# Side-chain requirements for a minibinder against a hydrogenase maturation protease

The site on this bacterial hydrogenase maturation protease offers little polar chemistry to recognise. It consists largely of leucines and other nonpolar residues, with a tryptophan and a glutamate among them. Because such a surface supplies few directional bonds, a binder has to distinguish it mainly by shape.

Target sequence: MNAGGRAPILVLGVGNALLQDDGVGPALIELLRATRGADPRVELVDGGTLGLALLGWIEHRGALLVLDAVEVGAAPGTVHVIERPLDRGAARGIGAHGGNAASLLGTAALLGVLPHQVLVIGVEPRSIRTGTELDPVVARALPRAAALAGSWLDARLAELREGACTS

Starting minibinder, 71 residues: MRRRGRGDTEEEREEEKRALREKLRDFLELFEEGLEELDQFTGEDEEHIRRAKKIFERRKKEIEEELKELQ

Modelled complex:
């Protein structure tokens, strides 16, 4: 736990689960709960469409992982790992589907509350029409996206044990 | 740390100040819109919404003070 009594690592799944592939972020949160839900150093949040209210979760974290649908023109189901989400080219891809992760991160940075370690993992969508199910090509990408998220989380957890990067 | 207007000319210093004032006013408008959006949330997670509002309010106050110093 960090100084604010909050888990030092926050994972936010964003997107609308009622709009097919725009629900990939929430779906990934549910997958990660099976392996990370008991770790008090990691908070997993289905942020849905809460938008700027999510700033209340982001404050006082050492690391932030955002899970979202990300369209950059690749084939549907492509998994993107975005290490510098506020760089101009990367931000454009994050915001392309009306997912507001880039806007959220940009606003957090302007407000001075963005954690120093931020990653976005995105899945390229096929369809965002009304519906509660992911397209099969996107659903099949979830295990790989979750594995990449897990690897990043393991690195952040290792840094906490050593104290080298967070203090 | 604030930039001091030791540019090549007085005109350059005034243009830099004007550009900064405009940018700061744009941020205030953005943050006011954010507070209005947050006011529409009711019910769950009142603590996190309250935290989000405080973040906006704190930054707005800092910007308002900075704008007064640029006058």
């Amino acid at each position: 736990m960090n100084a604010g009594g909050r888990a030092p690592i926050l994972v936010l799944g964003v997107g609308n689960a009622l709009l097919q592939d725009d629900g990939v972020g929430p779906a990934l949160i549910e997958l990660l709960r099976a392996t990370r839900g008991a770790d008090p150093r990691v908070e997993l949040v289905d942020g849905g469409t809460l938008g700027l209210a999510l700033l209340g979760w982001i404050e006082h974290r050492g690391a932030l992982l955002v899970l979202d649908a990300v369209e950059v023109g690749a084939a549907p189901g492509t998994v993107h790992v975005i290490e510098r989400p506020l760089d101009r080219g990367a931000a454009r891809g994050i915001g392309a589907h009306g997912g507001n992760a880039a806007s959220l991160l940009g606003t957090a940075a302007l407000l001075g509350v963005l954690p120093h370690q931020v990653l976005v993992i995105g899945v390229e969508p096929r369809s965002i029409r009304t519906g509660t199910e992911l397209d099969p090509v996107v659903a099949r990408a979830l295990p790989r996206a979750a594995a990449l998220a897990g690897s990043w989380l393991d690195a952040r957890l290792a840094e906490l044990r050593e104290g080298a990067c967070t203090s | 740390m604030r930039r001091r207007g030791r540019g090549d000319t007085e005109e350059e210093r005034e243009e830099e100040k004007r550009a900064l004032r405009e940018k700061l006013r744009d941020f205030l408008e953005l943050f006011e819109e954010g507070l209005e959006e947050l006011d529409q949330f009711t019910g769950e997670d009142e603590e996190h919404i309250r935290r989000a509002k405080k973040i906006f309010e704190r930054r707005k106050k800092e910007i308002e003070e900075e704008l007064k110093e640029l006058q």

All structures and binding effects described here are computed rather than measured. The binder presents two helices and their connecting loop to the site. Each step makes two edits to the binder and is compared with the working design, the best obtained up to that point.

## 1. Phe31→Tyr and Phe41→Val

In this binder, Phe31→Tyr with Phe41→Val reduces predicted binding. On the first helix, Tyr31 keeps target Leu111 but loses Leu110, while in the loop Val41 gives up the packing against target Leu50 and Ala53. Binder Phe56 also leaves target Thr107. Thinner nonpolar coverage probably accounts for the decline, and the starting design stays.

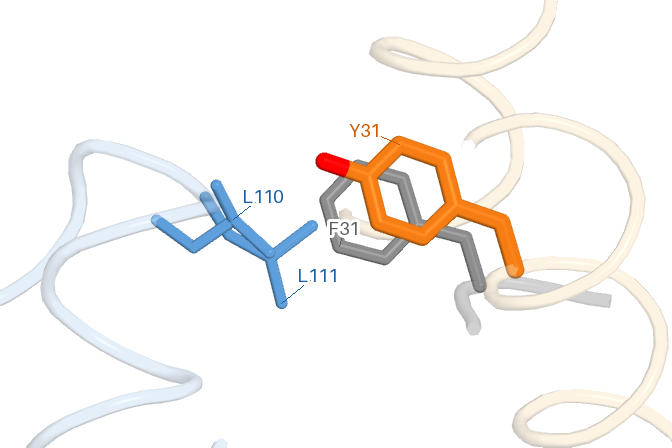
Phe31→Tyr beside target Leu110 and Leu111, with the old side chain gray, the new one orange and target residues blue. Throughout, dashed lines are the polar contacts of just the one model drawn; a bond that most other predictions lack is treated as absent in the text.

## 2. Asp45→Leu and Phe56→Tyr

Modeled next are Asp45→Leu and Phe56→Tyr, which appear to impair binding severely, leaving no reliable complex. Asp45 in the loop normally lies against target Trp57, and Phe56 on the second helix against target Leu55, Thr107 and Leu111. A hydroxyl may be costly to bury among these largely nonpolar neighbours.

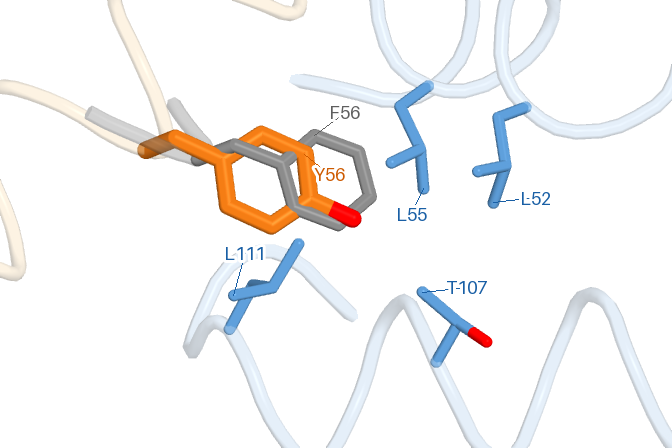
Phe56→Tyr with target Leu52, Leu55, Thr107 and Leu111.

## 3. Phe27→Val and Phe31→Tyr

The Phe27→Val, Phe31→Tyr variant loses much of its predicted affinity and cannot be placed with confidence. Both original rings cover target Leu110, and Phe31 also reaches Leu111. Tyr31 has now appeared in two weaker variants, which casts suspicion on it without isolating its effect.

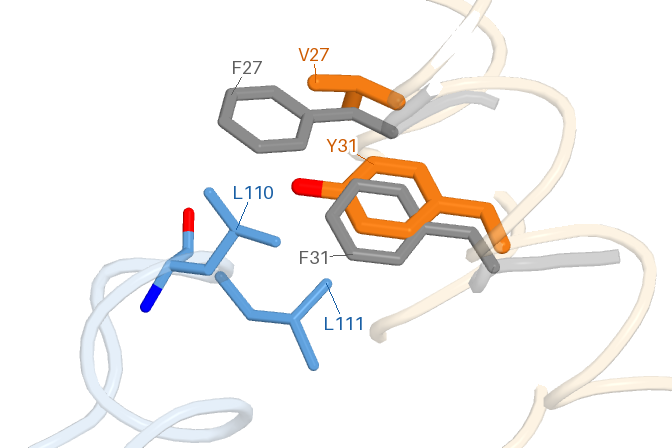
Phe27→Val and Phe31→Tyr near target Leu110 and Leu111.

## 4. Leu30→Lys and Leu38→His

Here, Leu30→Lys with Leu38→His sharply reduces predicted binding, and the orientation becomes uncertain. On the first helix, Leu30 only grazes target Leu110, whereas Leu38 sits against target Leu52 and Ala53. Charged and polar replacements plausibly suit these nonpolar surfaces poorly.

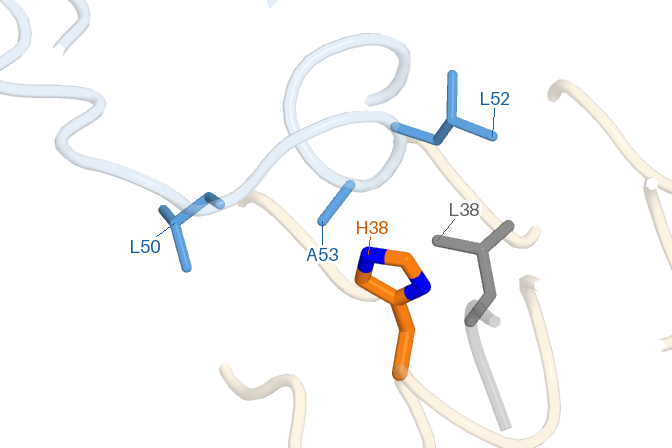
Leu38→His, laid onto the earlier pose, with target Leu50, Leu52 and Ala53.

## 5. Leu38→Ile and Phe56→Ala

When Leu38→Ile and Phe56→Ala are modeled, binding appears greatly impaired and no dependable pose emerges. Alanine removes the ring that spans target Leu55, Thr107 and Leu111, presumably leaving a gap. Isoleucine branches closer to the backbone than leucine and may also fit target Leu52 and Ala53 differently.

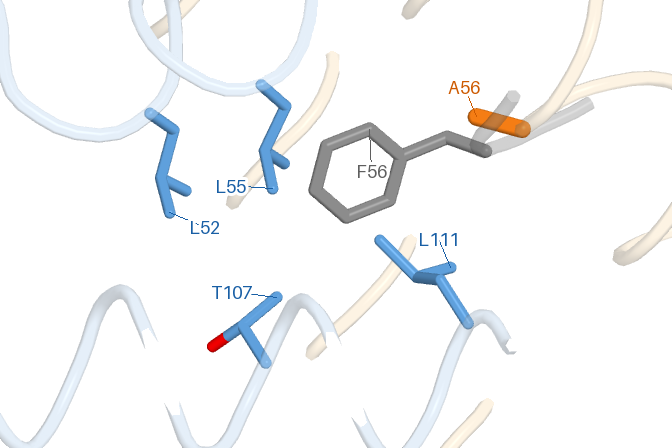
Phe56→Ala, laid onto the earlier pose, with target Leu52, Leu55, Thr107 and Leu111.

## 6. Ile49→Leu and Ile55→Met

The Ile49→Leu, Ile55→Met variant loses computed affinity. On the second helix, Leu49 drops a marginal contact with target Ala53, and Met55 retains target Leu55, Glu59 and Val113 but misses Leu111. Flexible methionine may fit less snugly than isoleucine. A new salt bridge from binder Arg51 to target Glu59 does not rescue the pair.

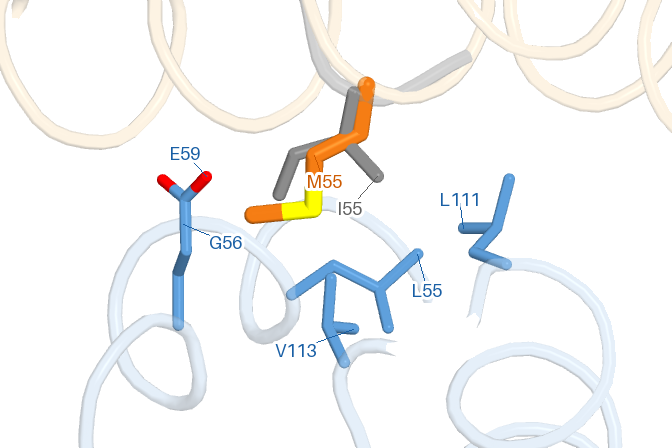
Ile55→Met with target Leu55, Glu59, Leu111 and Val113.

## 7. Ile55→Phe and Phe56→Leu

Combining Ile55→Phe with Phe56→Leu greatly reduces predicted binding, and the complex is no longer well defined. Both original residues pack against target Leu55 and Leu111. The edits keep the pair hydrophobic while shifting its bulk, which suggests that shape matters as well as nonpolar character.

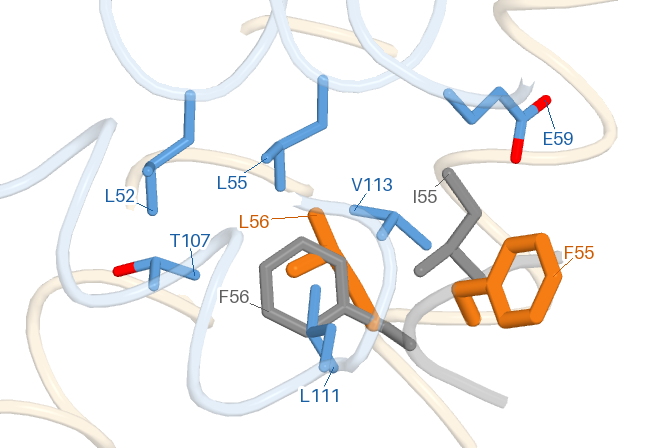
Ile55→Phe and Phe56→Leu with target Leu52, Leu55, Glu59, Thr107, Leu111 and Val113.

## 8. Phe27→Ile and Arg51→Phe

The model of Phe27→Ile with Arg51→Phe indicates impaired binding. Ile27 still meets target Leu110. On the second helix, Phe51 removes a positive charge near target Arg6 but only brushes target Gly56, and binder Ala52 loses target Leu55. Relief of that repulsion is apparently insufficient in this combination.

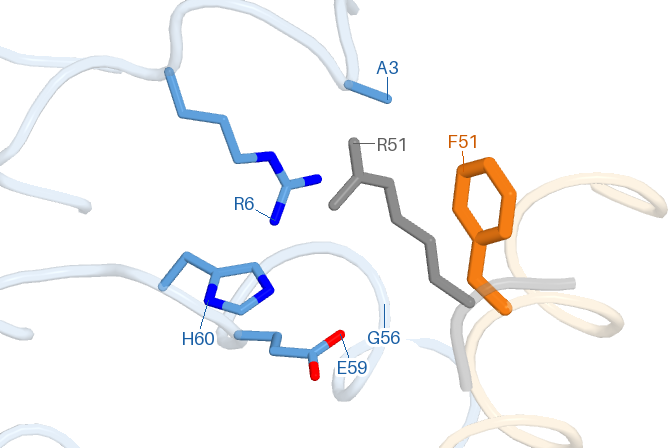
Arg51→Phe near target Arg6, Gly56, Glu59 and His60.

## 9. Arg51→Tyr and Phe56→Glu

The Arg51→Tyr, Phe56→Glu variant suffers a large predicted loss of affinity, with no trustworthy pose. Tyrosine replaces the arginine lying against target Gly56, while glutamate brings a carboxylate to the position facing target Leu55 and Leu111. Stripping water from that charge would probably be expensive.

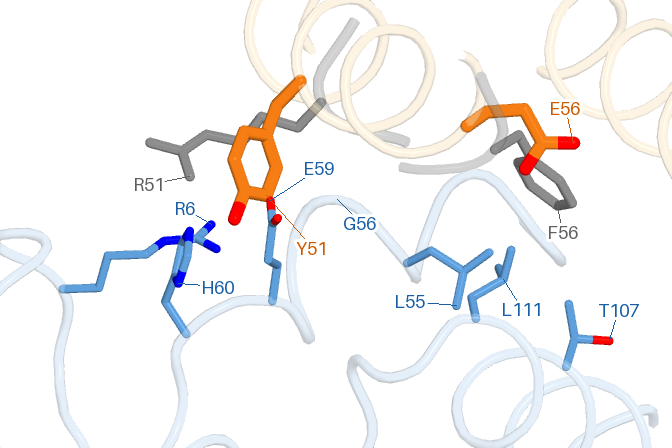
Arg51→Tyr and Phe56→Glu, laid onto the earlier pose, with target Arg6, Leu55, Gly56, Thr107 and Leu111.

## 10. Phe31→Thr and Ala52→Asn

In this binder, Phe31→Thr with Ala52→Asn strongly reduces computed binding and leaves the arrangement unresolved. Threonine is probably too short to replace the ring across target Leu110 and Leu111. On the second helix, asparagine adds a larger, polar group where a methyl meets target Leu55.

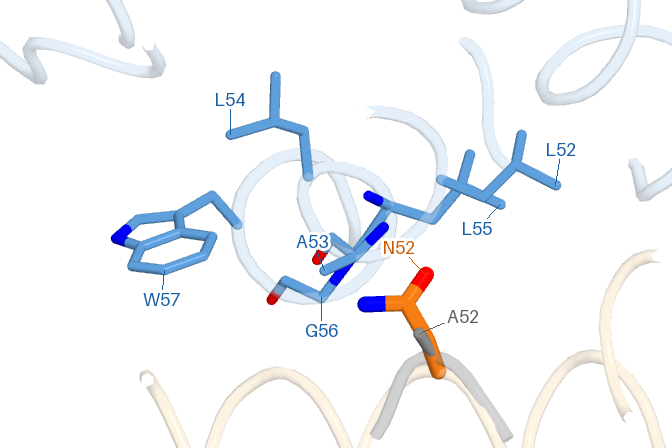
Ala52→Asn, laid onto the earlier pose, beside target Leu52 through Trp57.

## 11. Phe41→Glu and Glu44→Ala

Modeled in this case are Phe41→Glu and Glu44→Ala, which appear to enhance binding. Glu41 only skims target Leu50, Gly51 and Ala53, but Ala44 packs against target Leu50 and Trp57, where Glu44 had no lasting contact. Binder Arg51 now touches target Arg6, while binder Asp45 and Ala52 lose target Trp57 and Leu55, respectively.

A small, uncharged side chain at 44 may let the loop settle closer, although the two edits cannot be separated. Both enter the working design.

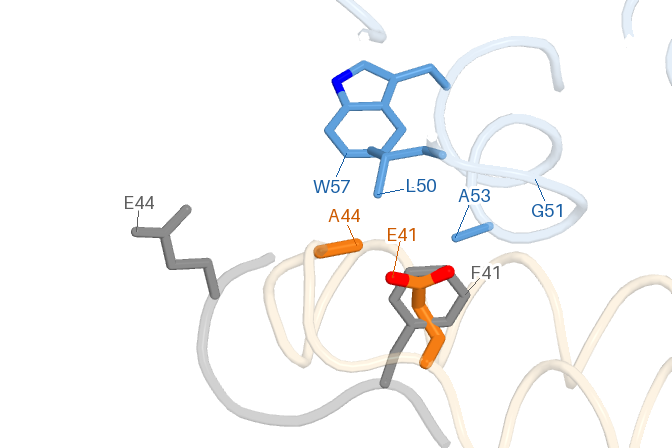
Phe41→Glu and Glu44→Ala with target Leu50, Gly51, Ala53 and Trp57.

## 12. Phe27→Tyr and Glu37→Thr

The Phe27→Tyr, Glu37→Thr variant roughly keeps its predicted affinity. Both first-helix positions preserve their partners, target Leu110 and Leu52 respectively, and binder Ala52 regains target Leu55. These contacts seem to tolerate some variation, but without a gain the working design is unchanged.

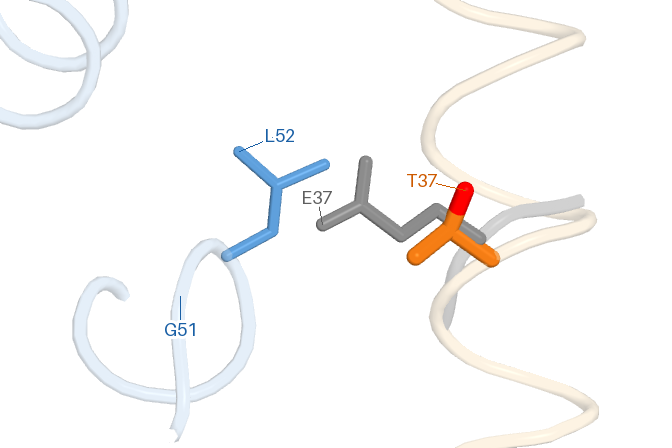
Glu37→Thr beside target Gly51 and Leu52.

## 13. Arg51→His and Phe56→Leu

Together, Arg51→His and Phe56→Leu greatly reduce predicted binding. His51 forms hydrogen bonds to target Glu59 and the backbone of Gly56. Leu56, however, keeps only target Leu55 and Leu111, losing the Leu52 contact that Phe56 makes in the working design. Binder Glu37 also leaves target Leu52, and binder Ile55 leaves target Val113. The lost packing seems to outweigh the polar gains.

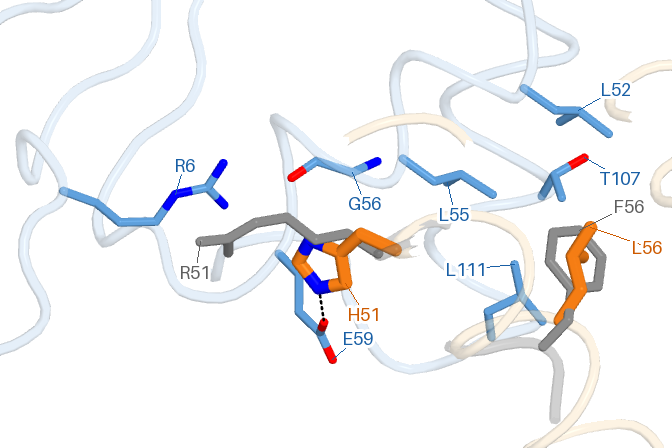
Arg51→His and Phe56→Leu with target Arg6, Leu52, Leu55, Gly56, Glu59 and Leu111.

## 14. Gly43→Met and Phe56→Asp

Modeling Gly43→Met with Phe56→Asp points to severely impaired binding, without a credible complex. Aspartate is both short and charged, an unlikely match for target Leu52, Leu55 and Leu111. Methionine may additionally restrict the loop where glycine lightly touches target Leu50.

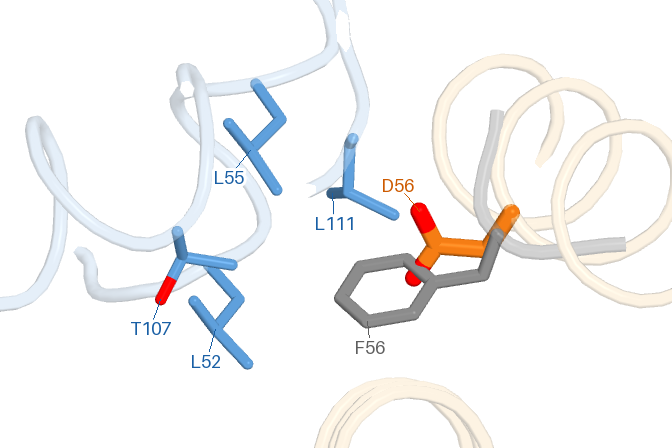
Phe56→Asp, laid onto the earlier pose, with target Leu52, Leu55, Thr107 and Leu111.

## 15. Phe27→Asp and Arg51→Thr

The Phe27→Asp, Arg51→Thr variant gains predicted affinity and becomes the working design. Yet Asp27 and Thr51 merely graze target Leu110 and Gly56, respectively. Binder Ala44 loses target Leu50 and Trp57, and binder His48 loses target Gly56, so packing does not explain the gain.

Removing the repulsion with target Arg6 may help, but earlier replacements of Arg51 also remove the charge and appear in weaker pairs. Neither edit can take the credit alone.

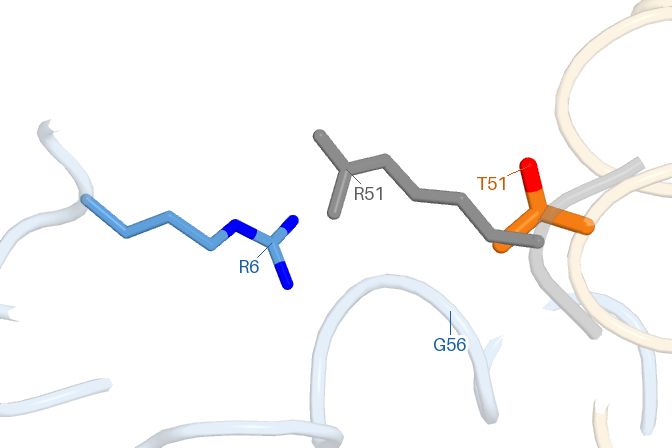
Arg51→Thr near target Arg6 and Gly56.

## 16. Gly5→Arg and Ile55→Leu

In this binder, Gly5→Arg with Ile55→Leu reduces predicted binding. Position 5, near the amino terminus, has no stable target contact before or after. The new leucine keeps target Leu55, Glu59 and Val113 but misses Leu111, while binder Ala44 recovers target Leu50. Altered branching at 55 is the likelier cause.

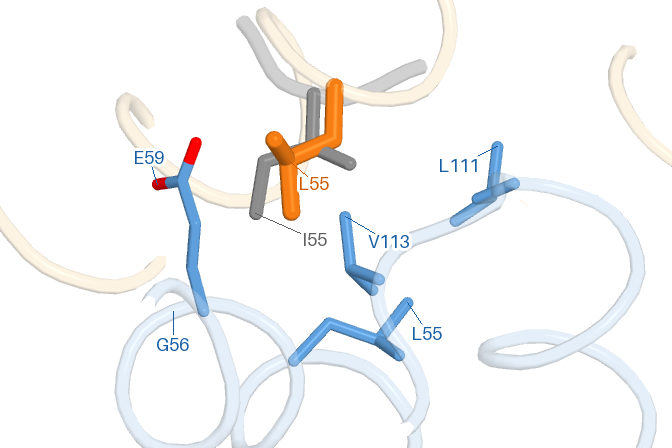
Ile55→Leu with target Leu55, Glu59, Leu111 and Val113.

## 17. Glu37→Gln and Arg59→His

With Glu37→Gln and Arg59→His modeled, binding appears heavily impaired and the pose is uncertain. Glu37 ordinarily rests on target Leu52, and Arg59, on the second helix, on target Leu111. Glutamine preserves the length of glutamate, whereas histidine may lack the reach of arginine's aliphatic stem.

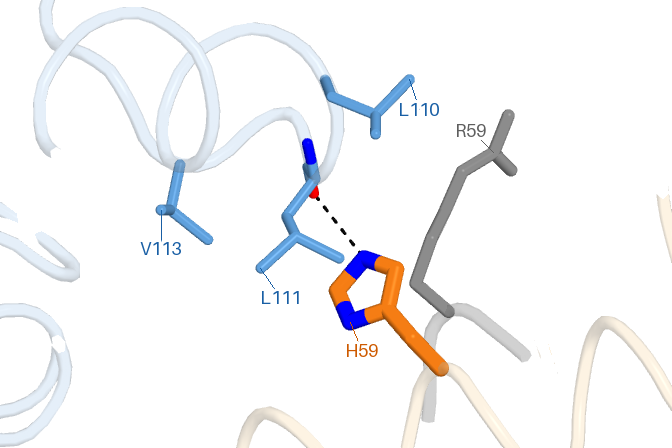
Arg59→His near target Leu110, Leu111 and Val113.

## 18. Leu30→Phe and Ile55→Leu

The Leu30→Phe, Ile55→Leu variant loses predicted affinity. Phe30 extends a faint contact into packing on target Thr107 and Leu110, and the leucine at 55 keeps all of isoleucine's partners, including target Leu111. Binder Ala44 and His48 also recover their lost contacts. The contacts therefore do not explain the decline, although Ile55→Leu again accompanies a weaker design.

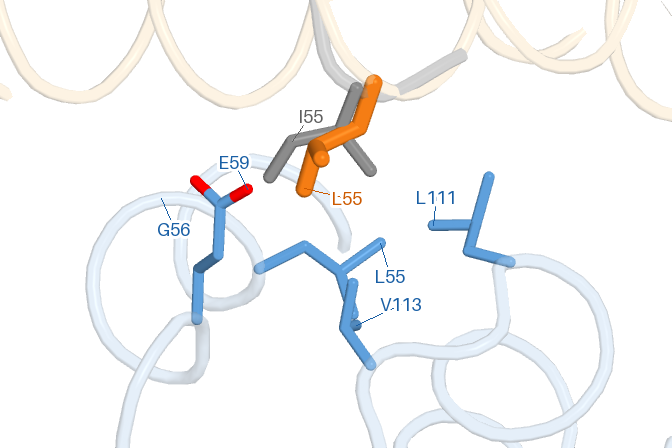
Ile55→Leu among target Leu55, Gly56, Glu59, Leu111 and Val113.

## The resulting design

The best design, from step 15, carries Phe27→Asp, Phe41→Glu, Glu44→Ala and Arg51→Thr. Its predicted binding is far better than that of the starting design, and its interface is modeled with confidence.

Final sequence: MRRRGRGDTEEEREEEKRALREKLRDDLELFEEGLEELDQETGADEEHIRTAKKIFERRKKEIEEELKELQ

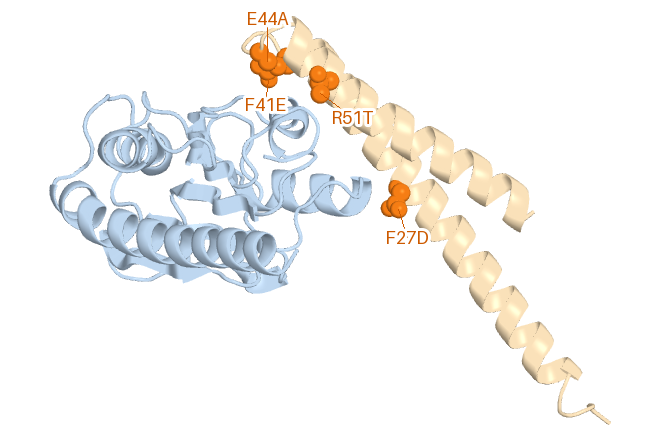
The final complex, with the target pale blue, the binder pale orange and side chains that differ from the start as orange spheres.

The predictions favor a closely fitted nonpolar centre. Binder Phe56 spans target Leu52, Leu55, Thr107 and Leu111, and every variant replacing it fares far worse, though always alongside another edit. Next to it, β-branched Ile55 is preferred against target Leu55, Glu59, Leu111 and Val113. The first helix supplies the Phe31 ring for target Leu110 and Leu111, and aliphatic Leu38 for target Leu52 and Ala53.

Around this centre, binder His48 lies on target Trp57, and Arg58 forms a salt bridge with target Glu59. Binder Glu37 and Arg59 contribute packing on target Leu52 and Leu111, although threonine appears tolerable at 37. At the margins, the favored pairs are Glu41 with Ala44 and Asp27 with Thr51, so aromatic rings at 27 and 41 appear dispensable. The predictions argue against shrinking or reshaping the central side chains, adding polar groups to them, or trading their packing for peripheral hydrogen bonds.